# Side-chain swaps in a minibinder against a glutaredoxin domain-containing protein

Target, a glutaredoxin domain-containing protein: MNFTVYSKDGCPYCDRIKQVLTLAKLQHVVYDLNTDFNRQEFYEEFGNGATFPQVTCNGKKLGGCTDTVHYLREHNFV

Starting binder: QVRLPRWLRRRERRLPRWLRRVLRRFYRHFRRGGMPDTPLGRIAFYADVADYALKNAGGSEEAIDALLSMADPDERRRVLRFVRKLAAA

Computed backbone of the complex, before any changes:
């Protein structure tokens, strides 16, 4: 079970979902905009209207911060 | 039984038998929702496969090198960077 967070600097929702995963003791990795990927690659993967953060679990796209929290509650991770 | 996607089947021929078995087990267990057909999707997929191999097959630098050979040469440095982040997480 591994969550992946696609993040950028100055993003409160990015900080929030990282904190949620840490407090839930769920293993996750963070990939950072302009360090690990660029905006073009982000939009190609997640769609031209996509916002930060985007979260995947073992490759399954969960959505942003709110969608990910919903997923965690639905599956009793939190 | 889930068949490996065509692009992966073509590339797995370069892998030793034991690593091909690990890759098939990974694919069977984690049920991907589709082929990764974007640069970021492919790099993330290779990193996930490498992480699985390290954790479940007694992975080594040799295993990581073999998995990197599946990536196009221009992607290998990025895959390795993602793998290192995953290993540190």
């Amino acid at each position: 079970m591994n969550f992946t967070v696609y993040s950028k600097d100055g993003c409160p929702y990015c900080d929030r979902i990282k904190q949620v995963l840490t407090l839930a003791k769920l293993q996750h990795v963070v990939y950072d905009l302009n360090t690990d990927f660029n905006r073009q690659e982000f939009y190609e993967e997640f769609g031209n209207g996509a916002t930060f953060p985007q979260v995947t679990c073992n490759g399954k796209k969960l959505g942003g911060c709110t969608d990910t929290v919903h997923y965690l509650r639905e599956h009793n991770f939190v | 039984q889930v068949r490996l996607p065509r692009w992966l089947r073509r590339r797995e021929r370069r892998l030793p038998r034991w690593l091909r078995r690990v890759l098939r087990r990974f694919y069977r267990h984690f049920r991907r929702g589709g082929m990764p057909d974007t640069p970021l999707g492919r790099i993330a997929f290779y990193a996930d496969v490498a992480d699985y191999a390290l954790k479940n097959a007694g992975g080594s630098e040799e295993a990581i090198d073999a998995l990197l050979s599946m990536a196009d040469p221009d992607e290998r440095r990025r895959v390795l960077r993602f793998v290192r982040k995953l290993a540190a997480a």

All structures and effects on binding described here were computed, and none was measured.

## 1. P39L and L40M

Binder P39 grazed target E41 and E44, while L40 lay against target Y6, F37, E41 and E45. Swapping both was computed to be strongly unfavorable, and the starting binder remained the working design. The variant could not be placed reliably. Leucine may suit that partly aromatic patch better than flexible methionine, or the proline may shape the start of helix 3.

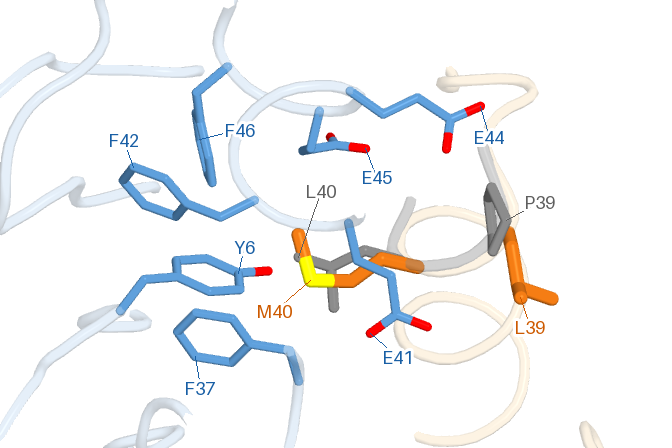
P39L and L40M near target Y6, F37, E41 and E45, with old side chains gray, new ones orange and target residues blue. These views use one predicted model apiece and draw its polar contacts as dashes; the discussion ignores those that don't recur across predictions.

## 2. L40M and R81A

L40M was next paired with a swap at binder R81, which formed a salt bridge with target D36. Computed binding fell sharply. Again no dependable pose emerged. The recurrence cast suspicion on methionine, although alanine also removed a charge partner for the target.

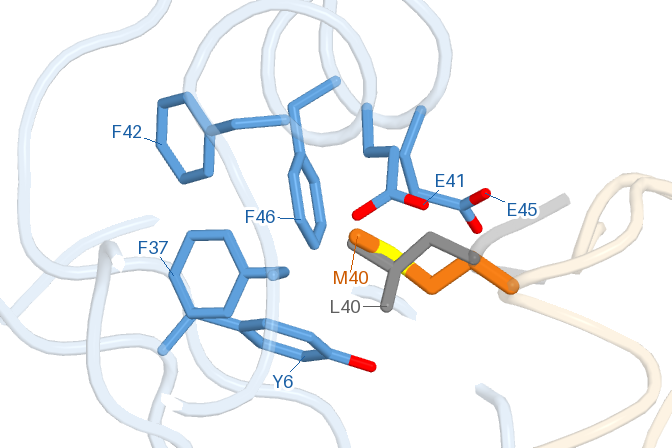
L40M beside target Y6, F37, E41 and E45.

## 3. A47P and R78M

Binder A47 brushed target Y31. R78 hydrogen-bonded to the target's D36 backbone and formed a salt bridge with its E41. The variant was a far poorer predicted binder, and its position was uncertain. Methionine cannot replace arginine's polar bonds, and proline may have distorted helix 3.

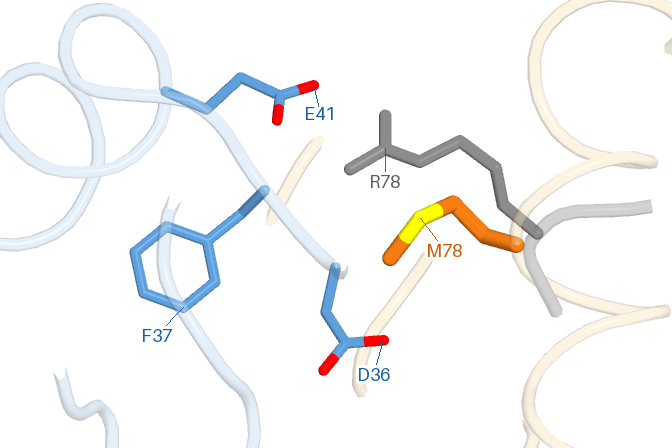
R78M near target D36, F37 and E41, with the variant laid onto the earlier design's pose.

## 4. R32E and R78E

Binder R32 had no lasting target contact, whereas R78 engaged target D36 and E41. Reversing both charges was predicted to diminish binding greatly. No reliable complex resulted. Glutamate at 78 would face acidic residues, so repulsion was a plausible cause.

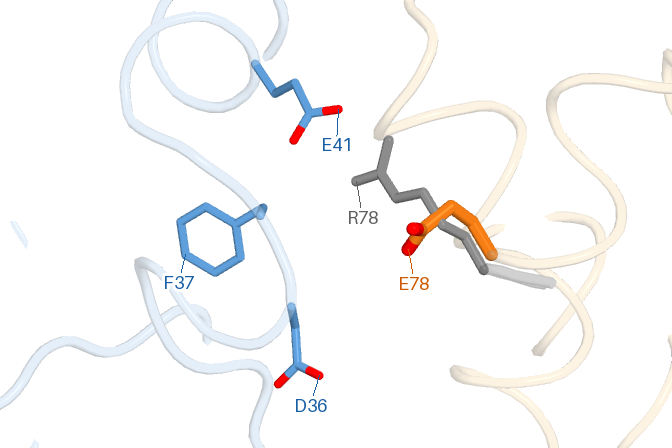
R78E near target D36, F37 and E41.

## 5. H29L and A89S

Binder H29 made no consistent target contact, and the terminal A89 rested on target V29. These swaps were computed to be favorable, and the variant became the working design. L29 lightly touched target N58, and S89 stayed on V29. Such small contact changes did not explain the gain.

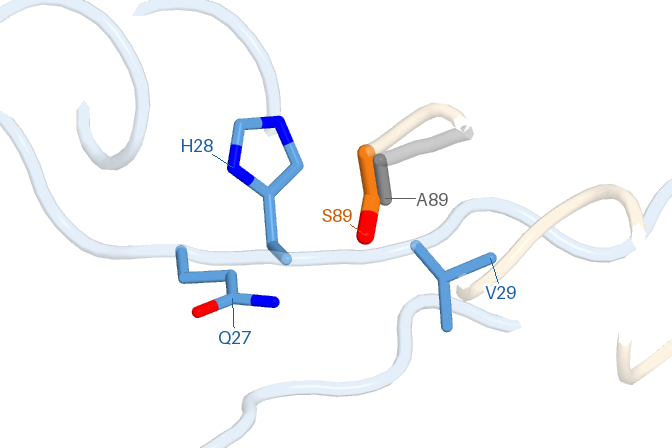
A89S beside target Q27, H28 and V29.

## 6. K85Y

Binder K85 formed salt bridges with target D32 and D36, hydrogen-bonded to the V30 backbone and lay against Y31. This single swap was expected to reduce affinity severely. Y85 retained none of those contacts and leaned on target V29. New hydrogen bonds elsewhere, to target N2 and Q27, did not compensate, suggesting that this acidic site needed lysine's charge and reach.

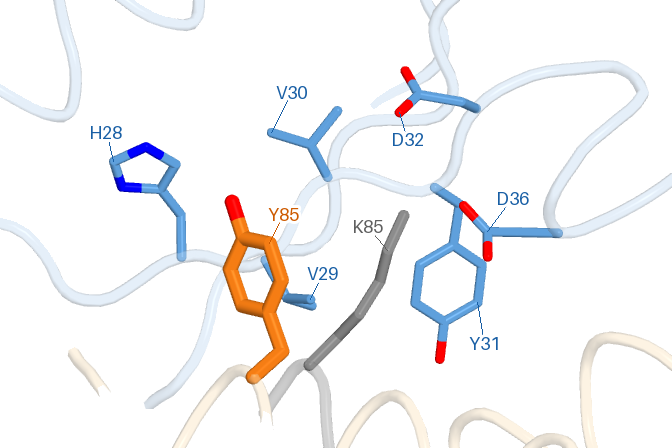
K85Y among target V29, V30, Y31, D32 and D36.

## 7. L86Y and S89R

Binder L86 and S89 both rested on target V29. With the larger residues, computed binding went down. Y86 kept that contact and hydrogen-bonded to target N2, while R89 lay against target H28 and bonded to its backbone. Binder K85 no longer nestled against target D36, so the added bulk may have shifted helix 5.

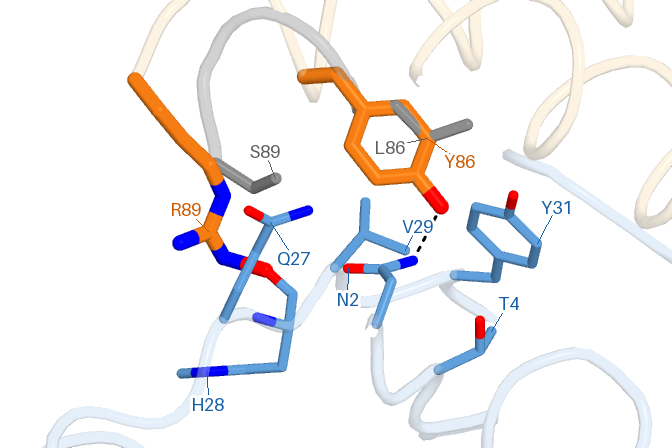
L86Y and S89R near target N2, H28 and V29.

## 8. L40I and F82Y

Binder L40 sat against target Y6, F37 and E41, and F82 against Y31 and D36. The pair was computed to be highly unfavorable. I40 kept leucine's partners and added target E45, while Y82 turned from D36 toward V29 and hydrogen-bonded to N2 and T4. Binder G33 and G34 lost their bonds to target K61, hinting that the binder had shifted.

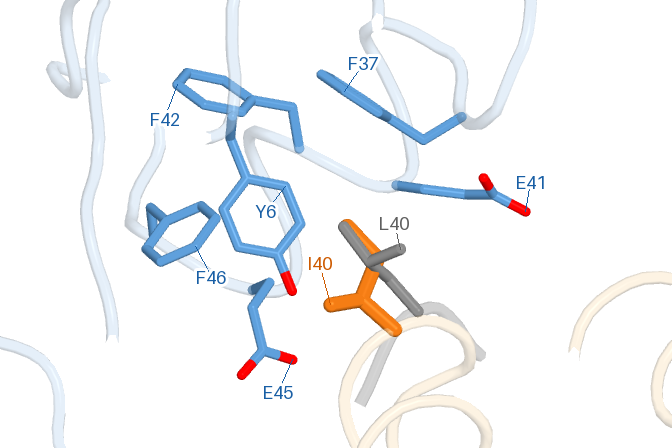
L40I beside target Y6, F37, E41 and E45.

## 9. F30L and T38V

Binder F30 covered target N58 and G59, and T38 hydrogen-bonded to target E45. These swaps were predicted to diminish binding markedly. L30 kept only G59, and V38, lacking a hydroxyl, lay against target E44 without the bond to E45. Neighboring loop contacts with target K61 and E45 also vanished. Either the ring or the hydroxyl may have steadied this region.

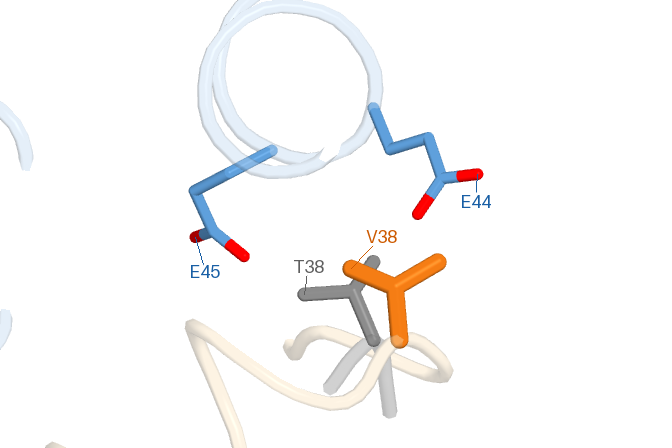
T38V near target E44 and E45.

## 10. R81L and F82Y

In the working design, binder R81 hydrogen-bonded to the target's T35 backbone, and F82 lay on its Y31 and D36. The variant was a poorer predicted binder. L81 had no persistent contact, while Y82 kept both partners and bonded to the D36 backbone. Losing arginine beside an acidic loop may have been costly, though tyrosine could also have contributed.

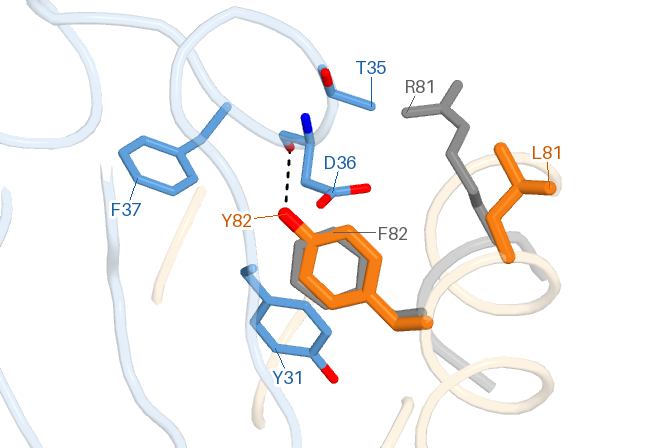
R81L and F82Y near target Y31, T35 and D36.

## 11. D48E and F82I

Binder D48 skimmed target N2 and N58, and F82 contacted Y31 and D36. Computed binding went up, and both swaps entered the working design. E48 remained peripheral, and I82 rested on target Y31 alone. Binder L40 also reached Y31, and T38 and K85 gained packing, although the glycine bonds to target K61 disappeared. The smaller isoleucine may have allowed closer seating, but neither swap was tested alone.

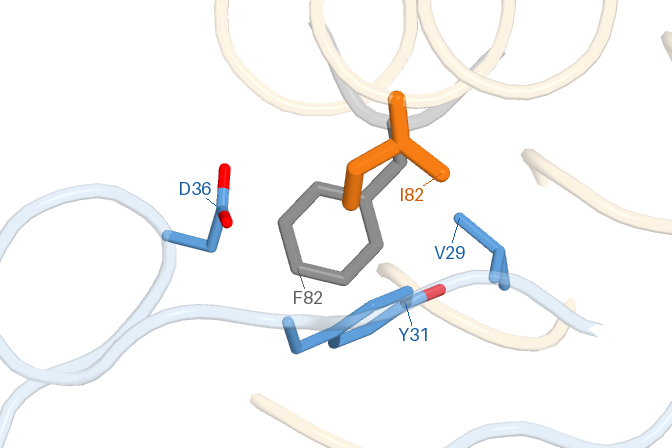
F82I near target V29, Y31 and D36.

## 12. P36M

Binder P36, in the loop before helix 3, had no steady hold on the target. The swap was expected to enhance affinity and was carried forward. M36 made no regular contact either, but the backbone of binder G41 gained a hydrogen bond to target E45. Removing the rigid proline may have let the loop settle.

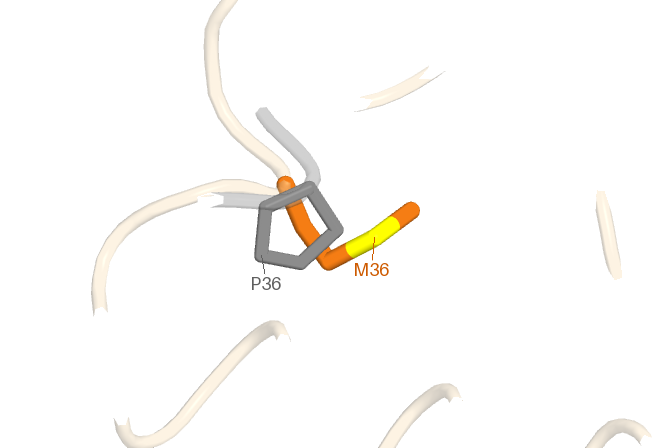
P36M, with no target residue close enough to be drawn.

## 13. F30Y

Binder F30 lay across target N58 and G59. Adding a hydroxyl left computed binding essentially unchanged, and the swap was not kept. Y30 covered the same residues, suggesting that either ring could serve.

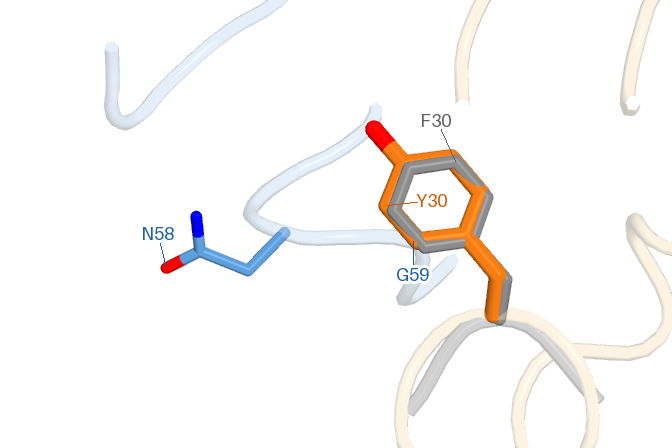
F30Y beside target N58 and G59.

## 14. G33L

Binder G33 only grazed target G59 and K61. Leucine was computed to be about neutral and was not adopted. It brushed target G59 and K60. Binder E48 and D51 gained packing while F30, M35 and T38 lost some, and these changes may have canceled.

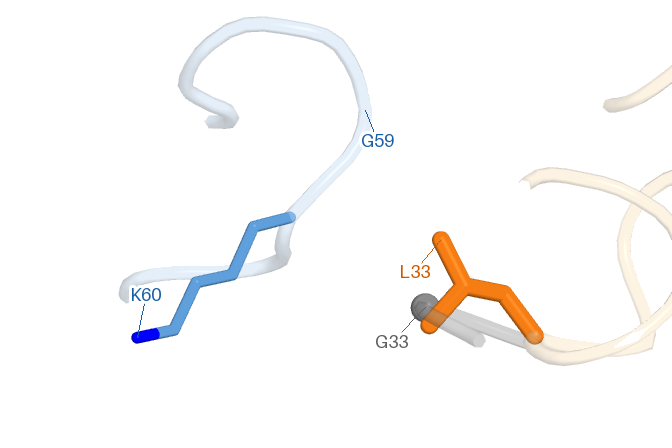
G33L near target G59 and K60.

## 15. F30Y and L86H

Binder F30 rested on target N58 and G59, and L86 on V29. The variant was neither a better nor a poorer predicted binder, so the working design stood. Y30 behaved as before, and H86 added packing and a hydrogen bond at target V30. Binder L40 lost target Y31 and K85 lost V29, possibly offsetting the additions.

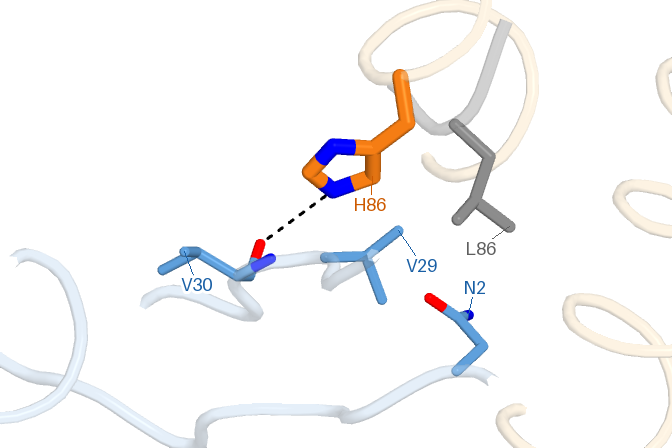
L86H near target N2, V29 and V30.

## 16. L29W and D51E

Binder L29 made glancing contact with target N58 and G59, as did D51 with Q27. Enlarging both was expected to reduce affinity. W29 settled on target N58, and E51 hydrogen-bonded to N2 and Q27. However, binder L40 and K85 lost target Y31 and V29, respectively. Trial 15 had tolerated those losses, so the contacts did not fully explain the decline.

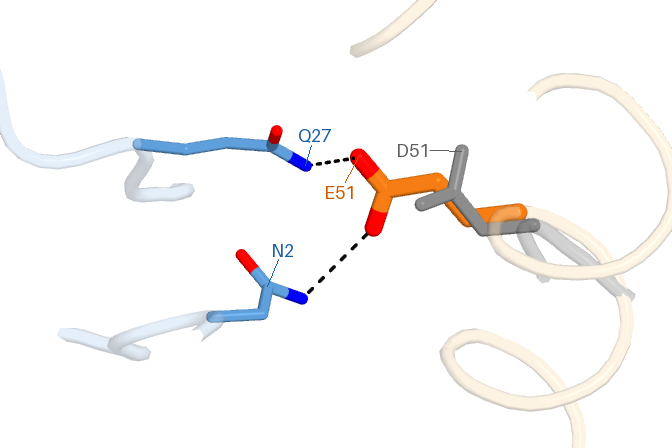
D51E near target N2 and Q27.

## 17. E48L

Binder E48 sat loosely by target N2, T4, N58 and G59. Computed binding held about level with leucine, and the swap was not retained. L48 lay against target N2. The position apparently did not need a negative charge.

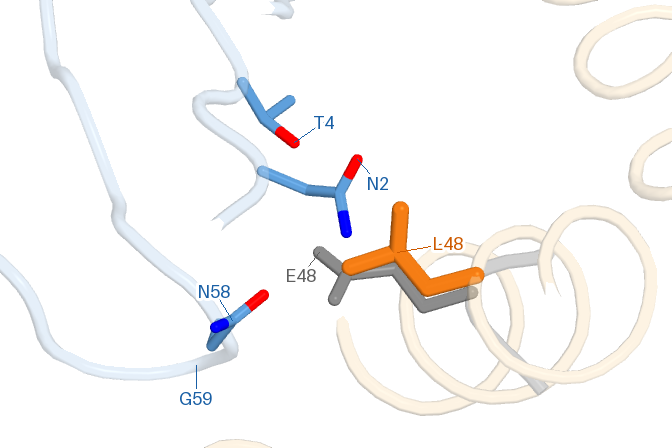
E48L near target N2, T4, N58 and G59.

## 18. R31E

Binder R31 had no stable target contact. Reversing its charge was predicted to make little difference, and arginine stayed. E31 also remained unengaged, which probably explained the tolerance.

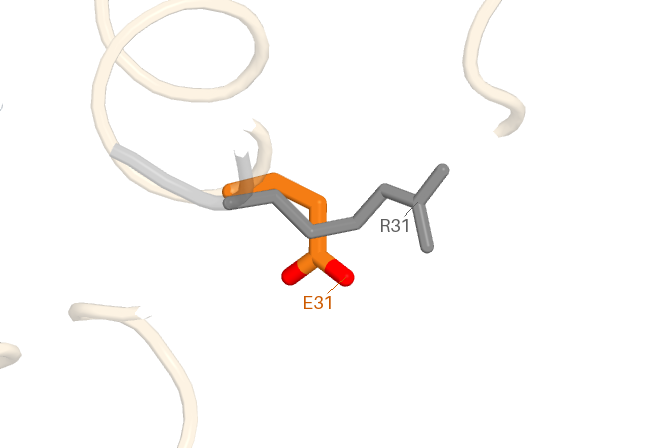
R31E, with no target residue near enough to be shown.

## Final design and the target's preferences

The best design came from trial 12 and carried H29L, P36M, D48E, F82I and A89S. It was a far better predicted binder than the start, with a confidently modelled interface.

Final binder: QVRLPRWLRRRERRLPRWLRRVLRRFYRLFRRGGMMDTPLGRIAFYAEVADYALKNAGGSEEAIDALLSMADPDERRRVLRIVRKLAAS

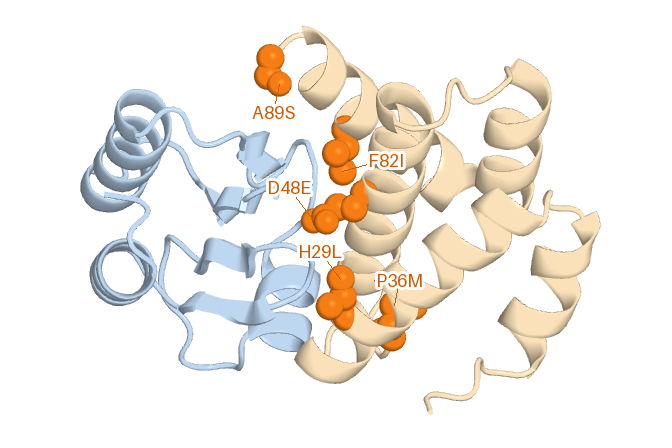
The final complex, with the target pale blue, the binder pale orange and side chains that differ from the start as orange spheres.

The predictions favored positive residues on helix 5 facing the target's acidic surface. Binder K85, bridging target D32 and D36, had the clearest support. R78, at target E41, and R81, at the T35 backbone, also appeared useful, but were changed only in pairs.

They also favored moderately sized hydrophobic residues: binder L40 against target Y6, Y31 and F37, I82 on Y31, and L86 on V29, where histidine was tolerated. Elsewhere, the preferred arrangement had an aromatic ring at binder position 30 over target N58 and G59, the T38 hydroxyl and G41 backbone bonded to target E45, and methionine rather than proline at binder position 36.

The predictions argued against removing the positive charges on helix 5 and, less directly, against replacing binder L40 or placing tyrosine at 82. Extra hydrogen bonds to target N2 and Q27 repeatedly came with poorer computed binding and were no substitute for the central contacts.